# Fitting a helical minibinder to a DUF4265 protein

How does a small protein hold a surface where greasy side chains lie among charged ones? Covering aromatic rings and sulfur-containing groups releases water, but covering a carboxylate or amine is costly unless it receives a partner. This site, on a DUF4265 domain-containing protein from Burkholderiaceae, poses both problems.

Target: MVAVKHDDLSMAFDFVSCAAPMEHNAYVSLDTGKVYWTSDYNDTFDEEVPDDLETSDRYLAIPHKNELGLGRSLALQFVAQELPECRDQVEEFFRRQGAYARLKDLLERKGILELWYSFEADSAERALRQWCAESGLEILES

Starting binder, two helices joined by a loop: LEELYREVKELRDEVIAITKRHLPENSMDDMQGEAYETAMALFRLARAVSRLLTAVEEEIARRQ

A model of the two together, with the target as the first chain:
């Protein structure tokens, strides 16, 4: 079982999840616990990036938030709990691009945007820790 | 030293939270280049800060 620092993992997850799926990637070495970041836009985040990140079974890809149910389904879960009268409106947002911008505008007008940010952050933390447990990663709390 | 560590860590965490909340949610075609490059610079900064915080953690432990 390899150990990974919590903050390294959390930052990499945020990096992967802030772009569309597959546009940003990050990998954990199962031998060292080191985290590597890659981007389709050729940004350089690490000086020595292994050639075989995508093909070797010695690296584990950090999932996008959508793979962990933290996208549309999480937003609809929140709305069902806190703003059920707007459920159809929010479902419509997700039929087009820009759904989260429209969602955030709505939640701000309803005075619950900060509640959404807390809900999203707590949900992401739980999901990421569950993914680590399922993947055999030990989290170092530093 | 421990107080400085906490302050720096909290600032780094706030910067990341703000950055990801204000990034466009779509592909590069929807992003303004300057906003995207600024966000990427902030992620690079946050990683560098995390490396420094690791060194500070080690120094704090050594003094304990």
């Amino acid at each position: 079982m390899v150990a990974v620092k919590h903050d390294d993992l959390s930052m990499a997850f945020d990096f992967v999840s802030c772009a569309a799926p597959m546009e940003h990637n990050a990998y954990v070495s199962l031998d060292t616990g080191k985290v590597y970041w890659t981007s389709d836009y050729n940004d350089t985040f690490d000086e020595e990036v292994p050639d075989d990140l995508e093909t070797s079974d010695r690296y584990l890809a950090i999932p996008h938030k959508n793979e962990l149910g933290l996208g549309r389904s999480l937003a609809l879960q929140f709305v069902a709990q806190e703003l059920p009268e707007c459920r159809d409106q929010v479902e419509e947002f997700f039929r087009r691009q820009g759904a989260y911008a429209r969602l955030k505008d709505l939640l701000e007008r309803k005075g619950i945007l900060e509640l959404w940010y807390s809900f999203e952050a707590d949900s992401a933390e739980r999901a990421l820790r569950q993914w680590c447990a399922e993947s055999g990663l030990e989290i170092l709390e530093s | 030293l421990e107080e400085l560590y906490r302050e720096v860590k909290e600032l780094r965490d706030e910067v990341i939270a703000i950055t990801k909340r204000h990034l466009p949610e779509n592909s590069m075609d929807d992003m303004q280049g300057e906003a995207y490059e600024t966000a990427m610079a902030l992620f690079r900064l946050a990683r560098a800060v995390s490396r420094l915080l690791t060194a500070v953690e080690e120094e704090i432990a050594r003094r304990q």

All structures and outcomes here come from computational prediction, without experimental checks. Each trial makes substitutions in the binder and is compared with the baseline, the best design so far.

## 1. What does Lys9Arg + Glu25Ala do?

Prediction: Binding is computed to be essentially unchanged. On the first helix, position 9 loses its salt bridge to target Asp7, and position 25 gives up packing and backbone hydrogen bonds around target Tyr100. The binder shifts, bringing its Ile16 and Thr19 against target Asp7 and Met11, which may compensate. The starting design remains the baseline.

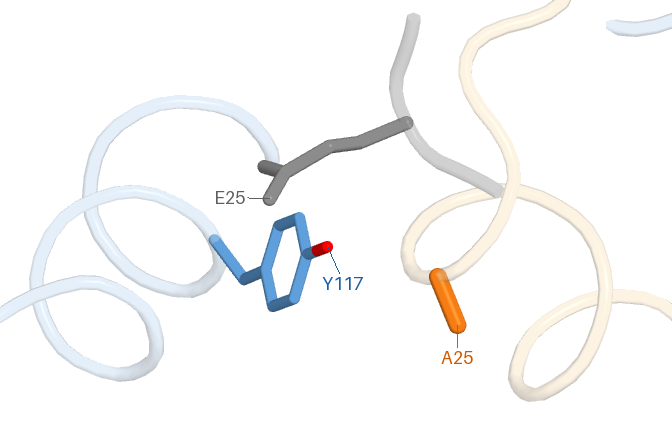
Glu25Ala near target Tyr117, with the old binder overlaid on the new pose, the old side chain gray, the new one orange and target residues blue. Throughout, dashed lines are the polar contacts of just the one model drawn; the text goes by what most predictions agree on, which may be fewer bonds.

## 2. How does Phe43Tyr + Arg44Ala + Ala46Gly fare?

Prediction: This set is predicted to weaken binding and is dropped. On the second helix, Phe43 lies against target Asp14, Phe15, Cys18 and Trp37. Tyrosine keeps these contacts and adds a hydrogen bond to the backbone of Asp14, while Ala44 still touches target Phe45. However, the binder moves and loses its salt bridge from Lys9 to target Asp7. Glycine may also loosen the helix.

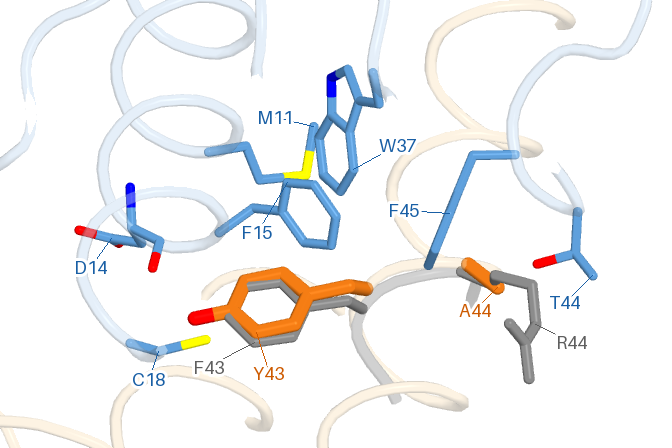
Phe43Tyr + Arg44Ala beside target Asp14, Phe15, Cys18, Trp37 and Phe45.

## 3. What follows from Phe43Leu + Glu57Pro?

Prediction: The pair is computed to be unfavorable, so the baseline stays. Of the phenylalanine's four target partners, the smaller leucine reaches only Trp37. Proline removes the salt bridge to target Lys5 and lacks the amide hydrogen that a helix needs. Either could be responsible.

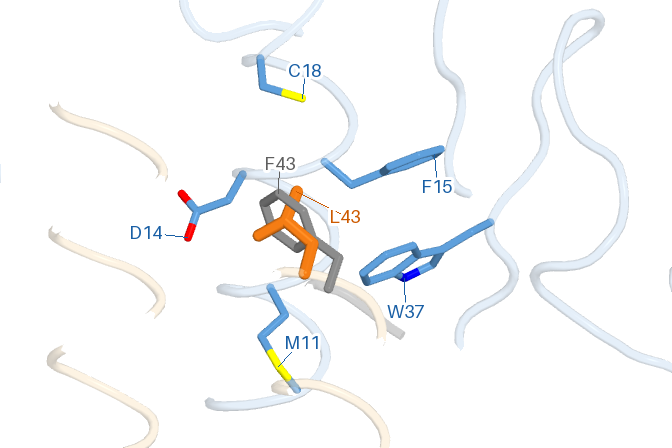
Phe43Leu among target Asp14, Phe15, Cys18 and Trp37.

## 4. And Glu25Ser + Phe43Met?

Prediction: These substitutions are predicted to diminish binding and are not kept. Ser25 touches target Tyr100 but loses the glutamate's hydrogen bonds to the target backbone. Met43 retains all four partners, though a flexible chain may fill this space less well than a flat ring.

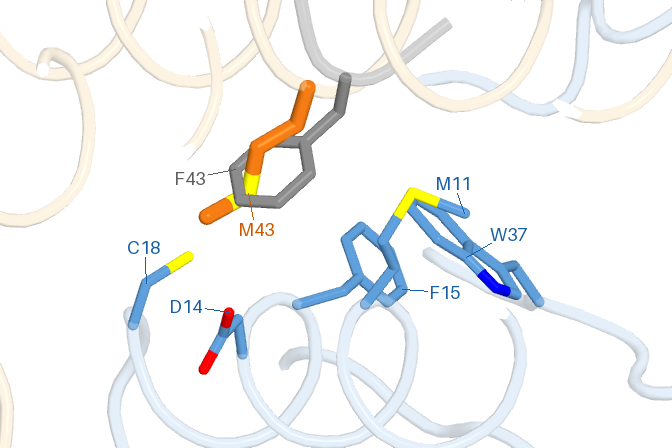
Phe43Met with target Asp14, Phe15, Cys18 and Trp37.

## 5. What happens with Met40Gln + Glu57His?

Prediction: The pair is predicted to weaken binding sharply, and the baseline stands. Met40, on the second helix, rests against target Phe15 and His24; the polar glutamine hydrogen-bonds to His24 but leaves Phe15. His57 loses the pairing with target Lys5. One new hydrogen bond seems poor payment for a nonpolar contact and a salt bridge.

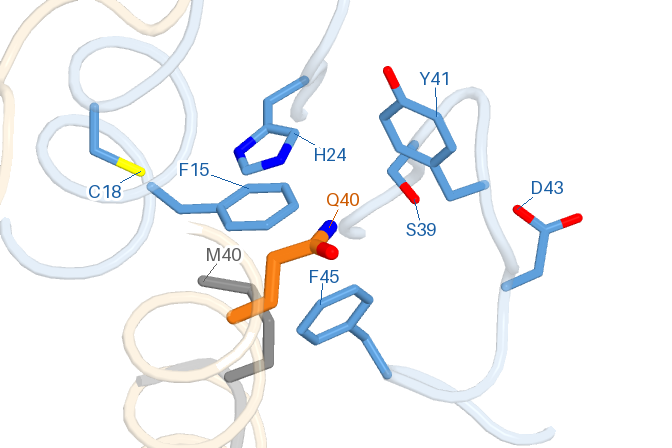
Met40Gln near target Phe15 and His24.

## 6. Where does Arg12Gln + Lys20Leu + Tyr36Met lead?

Prediction: This combination is computed to be unfavorable and is set aside. Neutral residues at 12 and 20 give up salt bridges to target Asp7 and Asp14. Tyr36 hydrogen-bonds to target His24 and packs against it and target Tyr41, whereas methionine only grazes the site. The binder shifts too, and the blame cannot be apportioned.

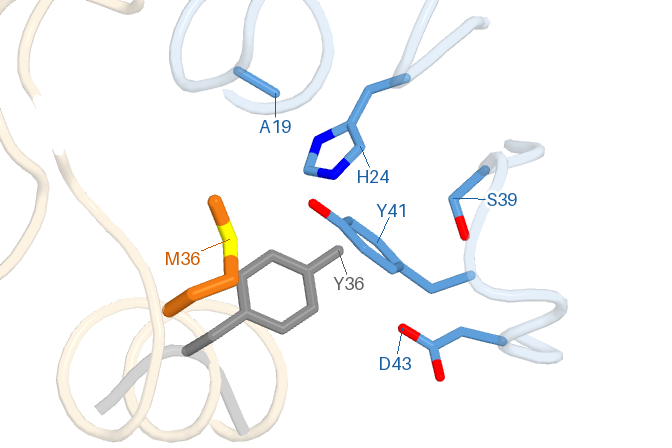
Tyr36Met beside target Ala19, His24 and Tyr41.

## 7. What comes of Lys20Tyr + Arg47Tyr?

Prediction: Together they are predicted to diminish binding, and neither is adopted here. Salt bridges to target Asp14 and Asp46 both become neutral hydrogen bonds. On the second helix, Tyr47 loses the arginine's bond to the backbone of target Val35 but spreads across target Trp37, Phe45 and Asp46. The binder shifts, costing first-helix contacts with target Asp7, Lys104 and Tyr117, which may outweigh the added packing.

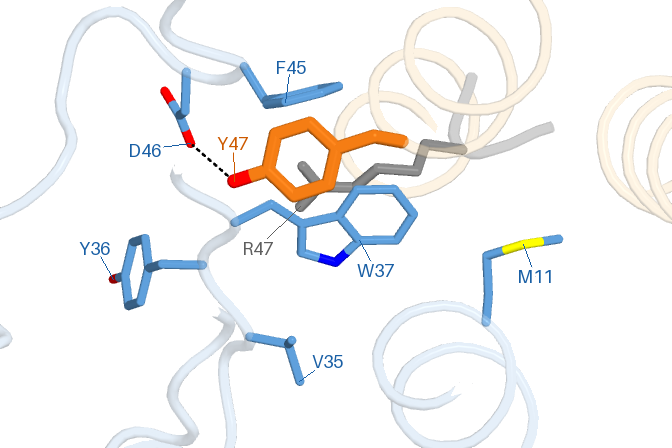
Arg47Tyr with target Val35, Trp37, Phe45 and Asp46.

## 8. What about Glu25Gly + Asn26Glu + Arg44Glu?

Prediction: The set is computed to be unfavorable and goes no further. Glu26 takes over packing against target Tyr100, but Gly25 loses the nearby hydrogen bonds. Glu44 withdraws from target Phe45, and binder Arg47 loses its links to target Val35 and Asp46. Reversing a charge near this acidic patch plausibly contributes.

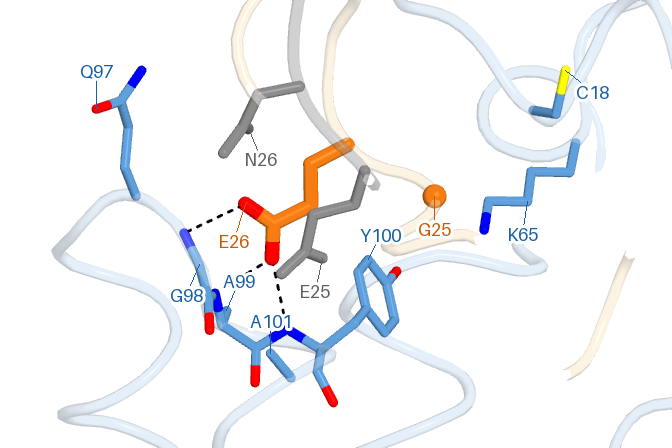
Glu25Gly + Asn26Glu near target Gln97, Gly98, Ala99 and Tyr100.

## 9. What is the effect of Ser27Val + Arg47Gln?

Prediction: Binding is predicted to stay about level, leaving the baseline in place. In the loop, valine reaches target Cys18 and Ala19, where serine had no steady partner. Gln47 keeps contact with target Trp37 but loses the bonds to target Val35 and Asp46. Gain and loss may cancel, or both may be small.

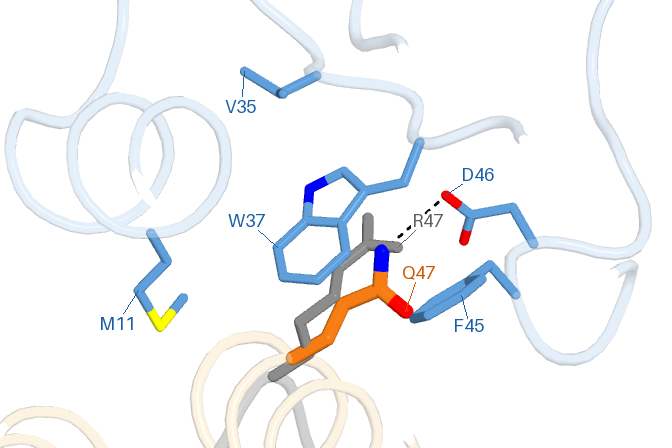
Arg47Gln beside target Val35, Trp37 and Asp46.

## 10. How does Asp29Glu + Gln32His + Arg47Tyr compare?

Prediction: This trio is predicted to strengthen binding and becomes the baseline. In the loop, position 29 still has no steady partner, while His32 gains packing against target Tyr41. Tyr47 again trades the salt bridge for a hydrogen bond to target Asp46 and lies against target Trp37 and Phe45, a natural setting for a ring. The same substitution accompanies a loss in trial 7, so its partners evidently matter.

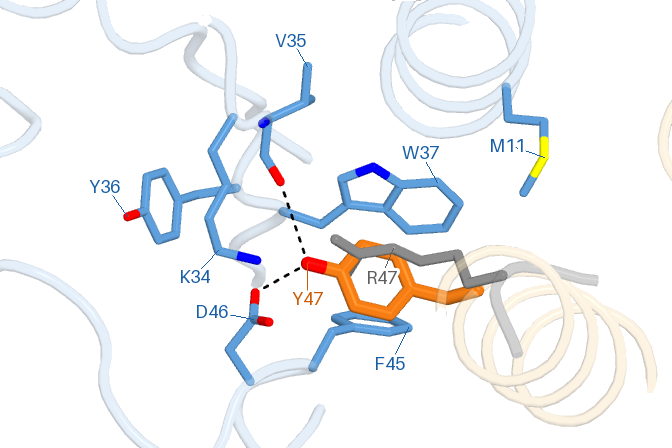
Arg47Tyr among target Trp37, Phe45 and Asp46.

## 11. What does Ile16Phe + Ala46Arg bring?

Prediction: The pair is computed to be strongly unfavorable and is discarded. Position 16 moves from target Asp14 to Asp7 and Met11. Arg46 packs against Met11, which alanine only brushes, and forms a salt bridge with Asp14. Yet the binder is displaced, and its Lys9 loses target Asp7 and Ser142. Two larger side chains around Met11 may be too much bulk.

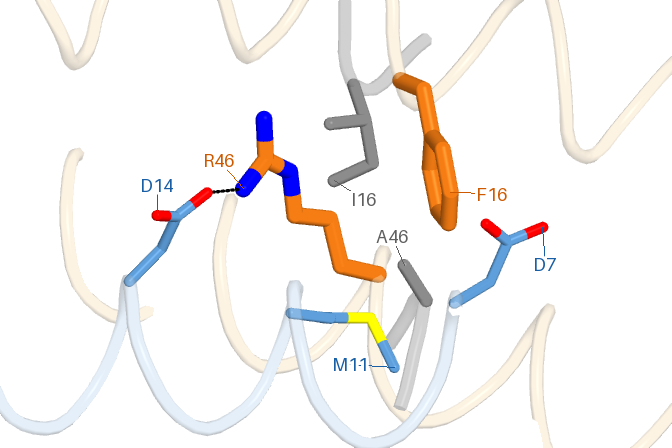
Ile16Phe + Ala46Arg near target Asp7, Met11 and Asp14, with the old binder overlaid on the new pose.

## 12. And Tyr36His + Ala46Val + Arg51Tyr?

Prediction: These are predicted to diminish binding greatly, so the baseline holds. His36 touches target Tyr41 but abandons the tyrosine's hydrogen bond and packing with target His24. Val46 gains contact with target Met11, though its branched side chain suits a helix less well than alanine. Tyr51 loses the arginine's faint contact with target Phe45 and Asp46. Losing His24 is one plausible cause.

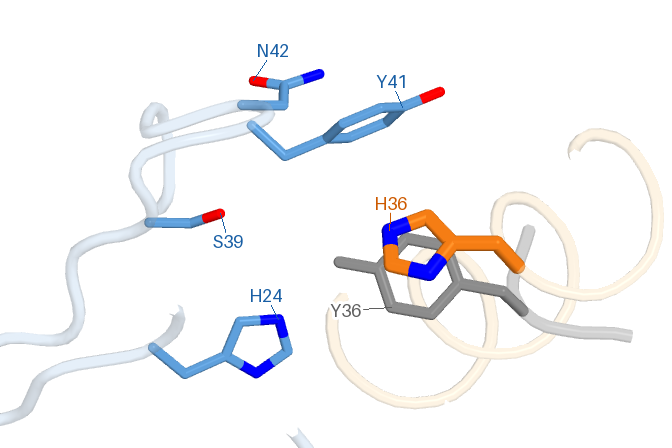
Tyr36His near target His24 and Tyr41.

## 13. What results from Glu25Asp + Arg51His?

Prediction: The pair is predicted to weaken binding and is not retained. In this baseline Glu25 only packs against target Tyr100; aspartate adds target Gly98 and hydrogen bonds to the backbone of Ala99 and Tyr100. His51, like the arginine, hardly meets the target. The contacts do not explain this outcome.

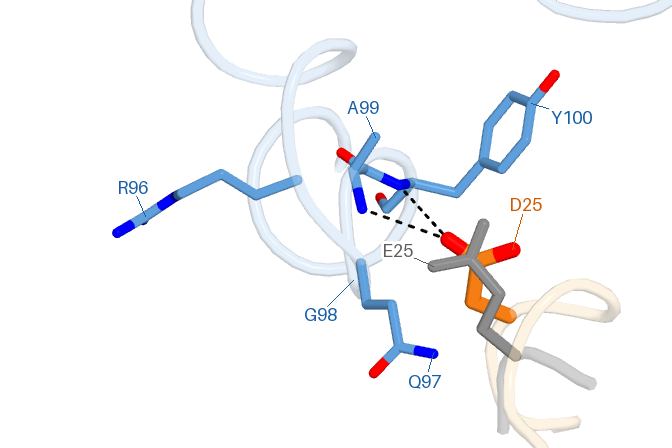
Glu25Asp beside target Gly98, Ala99 and Tyr100.

## 14. What happens with Arg21Ser + His32Asp + Tyr47Lys?

Prediction: Little change in binding is computed, and the baseline is kept. Position 21 lets go of target Lys104 and Tyr117, and position 32 of target Tyr41, as the binder shifts. Lys47 retains packing against target Trp37 and Phe45 while restoring the Asp46 salt bridge and the backbone bond to Val35. Its hydrocarbon stem and charged tip may offset the losses.

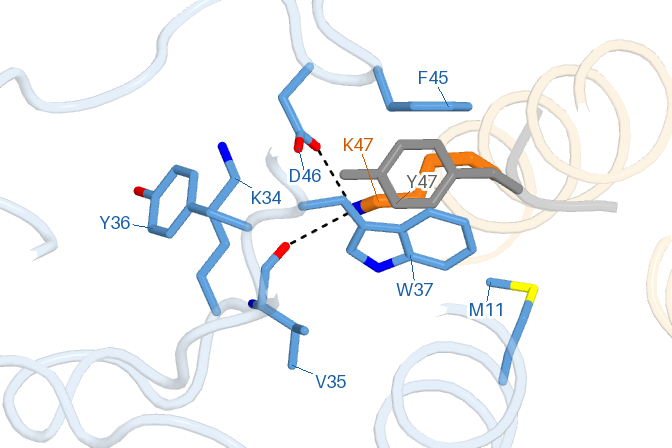
Tyr47Lys with target Val35, Trp37, Phe45 and Asp46.

## 15. Where does Pro24Arg + Glu25Asn lead?

Prediction: The pair is predicted to boost binding and is carried forward. Near the end of the first helix, Pro24 has no steady partner; Arg24 packs against target Tyr117 and hydrogen-bonds through its backbone to target Lys104. Asn25 leaves target Tyr100. The binder resettles with Ile16 and Thr19 against target Met11, although Lys9 loses target Asp7. Removing proline may also let the helix adopt a better shape.

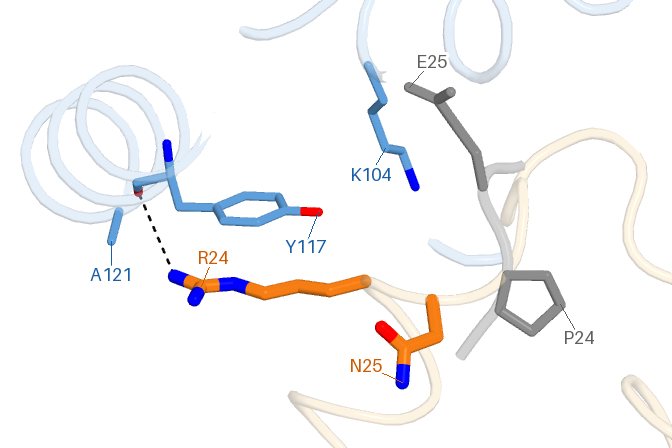
Pro24Arg + Glu25Asn near target Lys104 and Tyr117, with the old binder overlaid on the new pose.

## 16. How does Asn26Asp + Met28Trp fare?

Prediction: A large weakening of binding is predicted, and both are dropped. Position 26 only brushes target Lys104 in either form. In the loop, Met28 rests against target Cys18, whereas tryptophan lies against target Ala19 and Ala20. The binder moves, and its Thr19 and Phe43 lose target Met11. The bulky ring may disturb the fit more than new salt bridges elsewhere can repay.

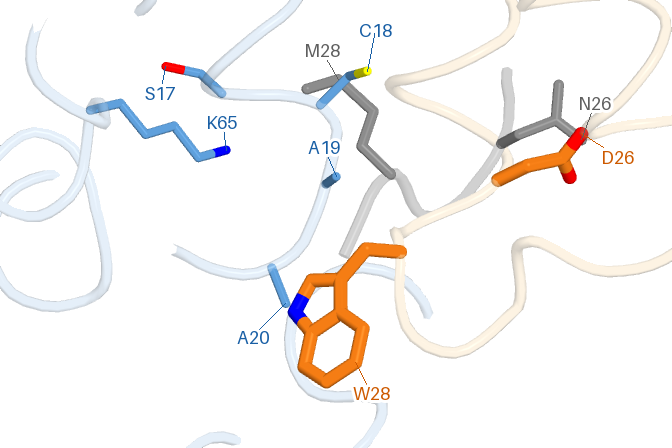
Asn26Asp + Met28Trp near target Cys18, Ala19 and Ala20.

## 17. What follows from Glu29Lys + Glu57Arg?

Prediction: These charge reversals are computed to be highly unfavorable, and the baseline stays. Glu29 sits loosely by target Lys65, while lysine ends up near target Ala20 and Glu23. Arg57 loses the salt bridge to target Lys5. The binder shifts, breaking the bond from its Arg24 to target Lys104. Both glutamates lie near target lysines, so repulsion is a reasonable inference.

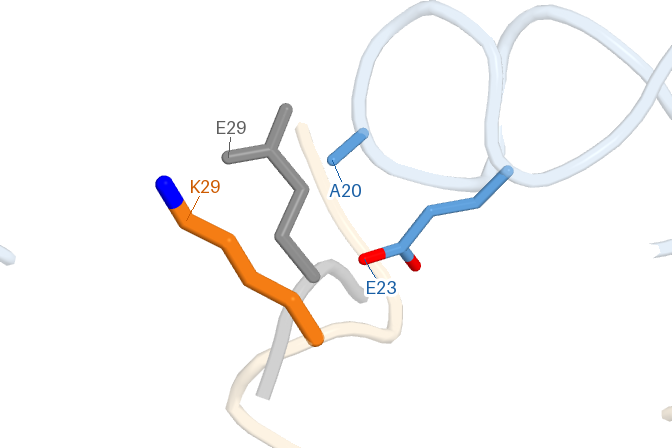
Glu29Lys near target Ala20 and Glu23, with the old binder overlaid on the new pose.

## 18. What does Arg12Gln + Asn25Asp + Ser27Asn do?

Prediction: The combination is computed to be favorable and becomes the baseline. Gln12 surrenders the salt bridge to target Asp7, but binder Lys9 regains one. Asp25 has no steady partner. Where Ser27 only grazes target Ala101, asparagine packs against it and hydrogen-bonds to target Lys104. Binder Arg51 also pairs with target Asp46. The better-anchored loop may help, though no substitution is isolated.

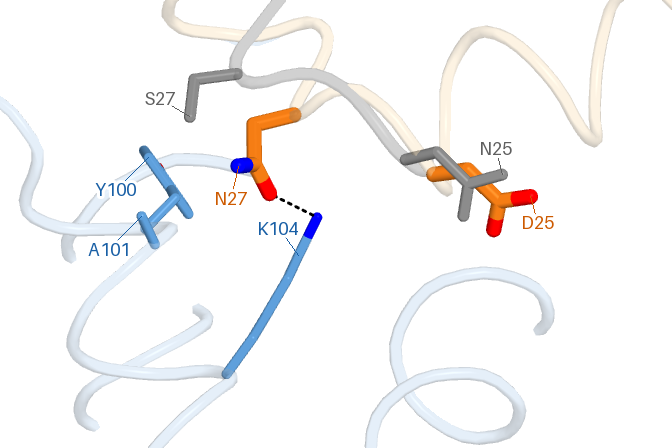
Asn25Asp + Ser27Asn near target Tyr100, Ala101 and Lys104.

## What this target wants from a binder

The best design is that of trial 18, which is predicted to bind far more strongly than the start. It carries Arg12Gln + Pro24Arg + Glu25Asp + Ser27Asn + Asp29Glu + Gln32His + Arg47Tyr.

Final binder: LEELYREVKELQDEVIAITKRHLRDNNMEDMHGEAYETAMALFRLAYAVSRLLTAVEEEIARRQ

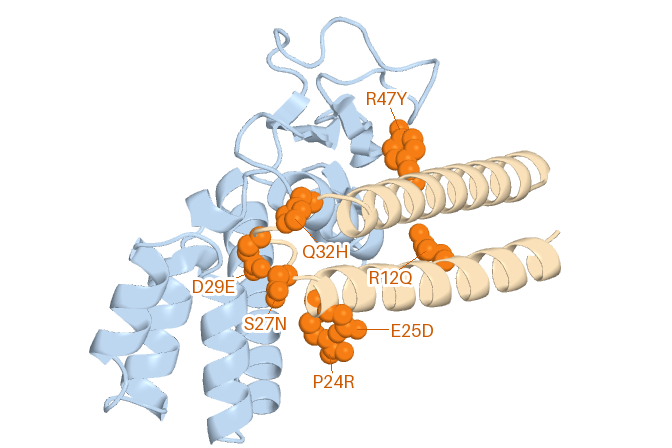
The final complex, with the target pale blue, the binder pale orange and side chains that differ from the start as orange spheres.

Because substitutions come in groups, the lessons for single positions are inferences. The predictions favor a nonpolar center, with binder Phe43 against target Met11, Phe15, Cys18 and Trp37, and binder Ile16 and Thr19 also covering Met11. Binder Tyr36 and Met40 hold target His24, and the flexible Met28 lies against target Cys18. Position 47 suits a side chain that packs against target Trp37 while offering Asp46 a polar tip, as tyrosine and lysine do.

Around this center, the predictions favor complementary charges: binder Lys9, Lys20 and Arg51 facing target Asp7, Asp14 and Asp46, and binder Glu29 and Glu57 facing target Lys65 and Lys5. Binder Arg24 and Asn27 add hydrogen bonds to target Lys104.

The predictions argue against replacing binder Phe43, Tyr36, Ala46 or Glu57, since every trial that does so loses ground. They also caution against large rings at binder positions 16 and 28, and against positive charges facing the target's lysines.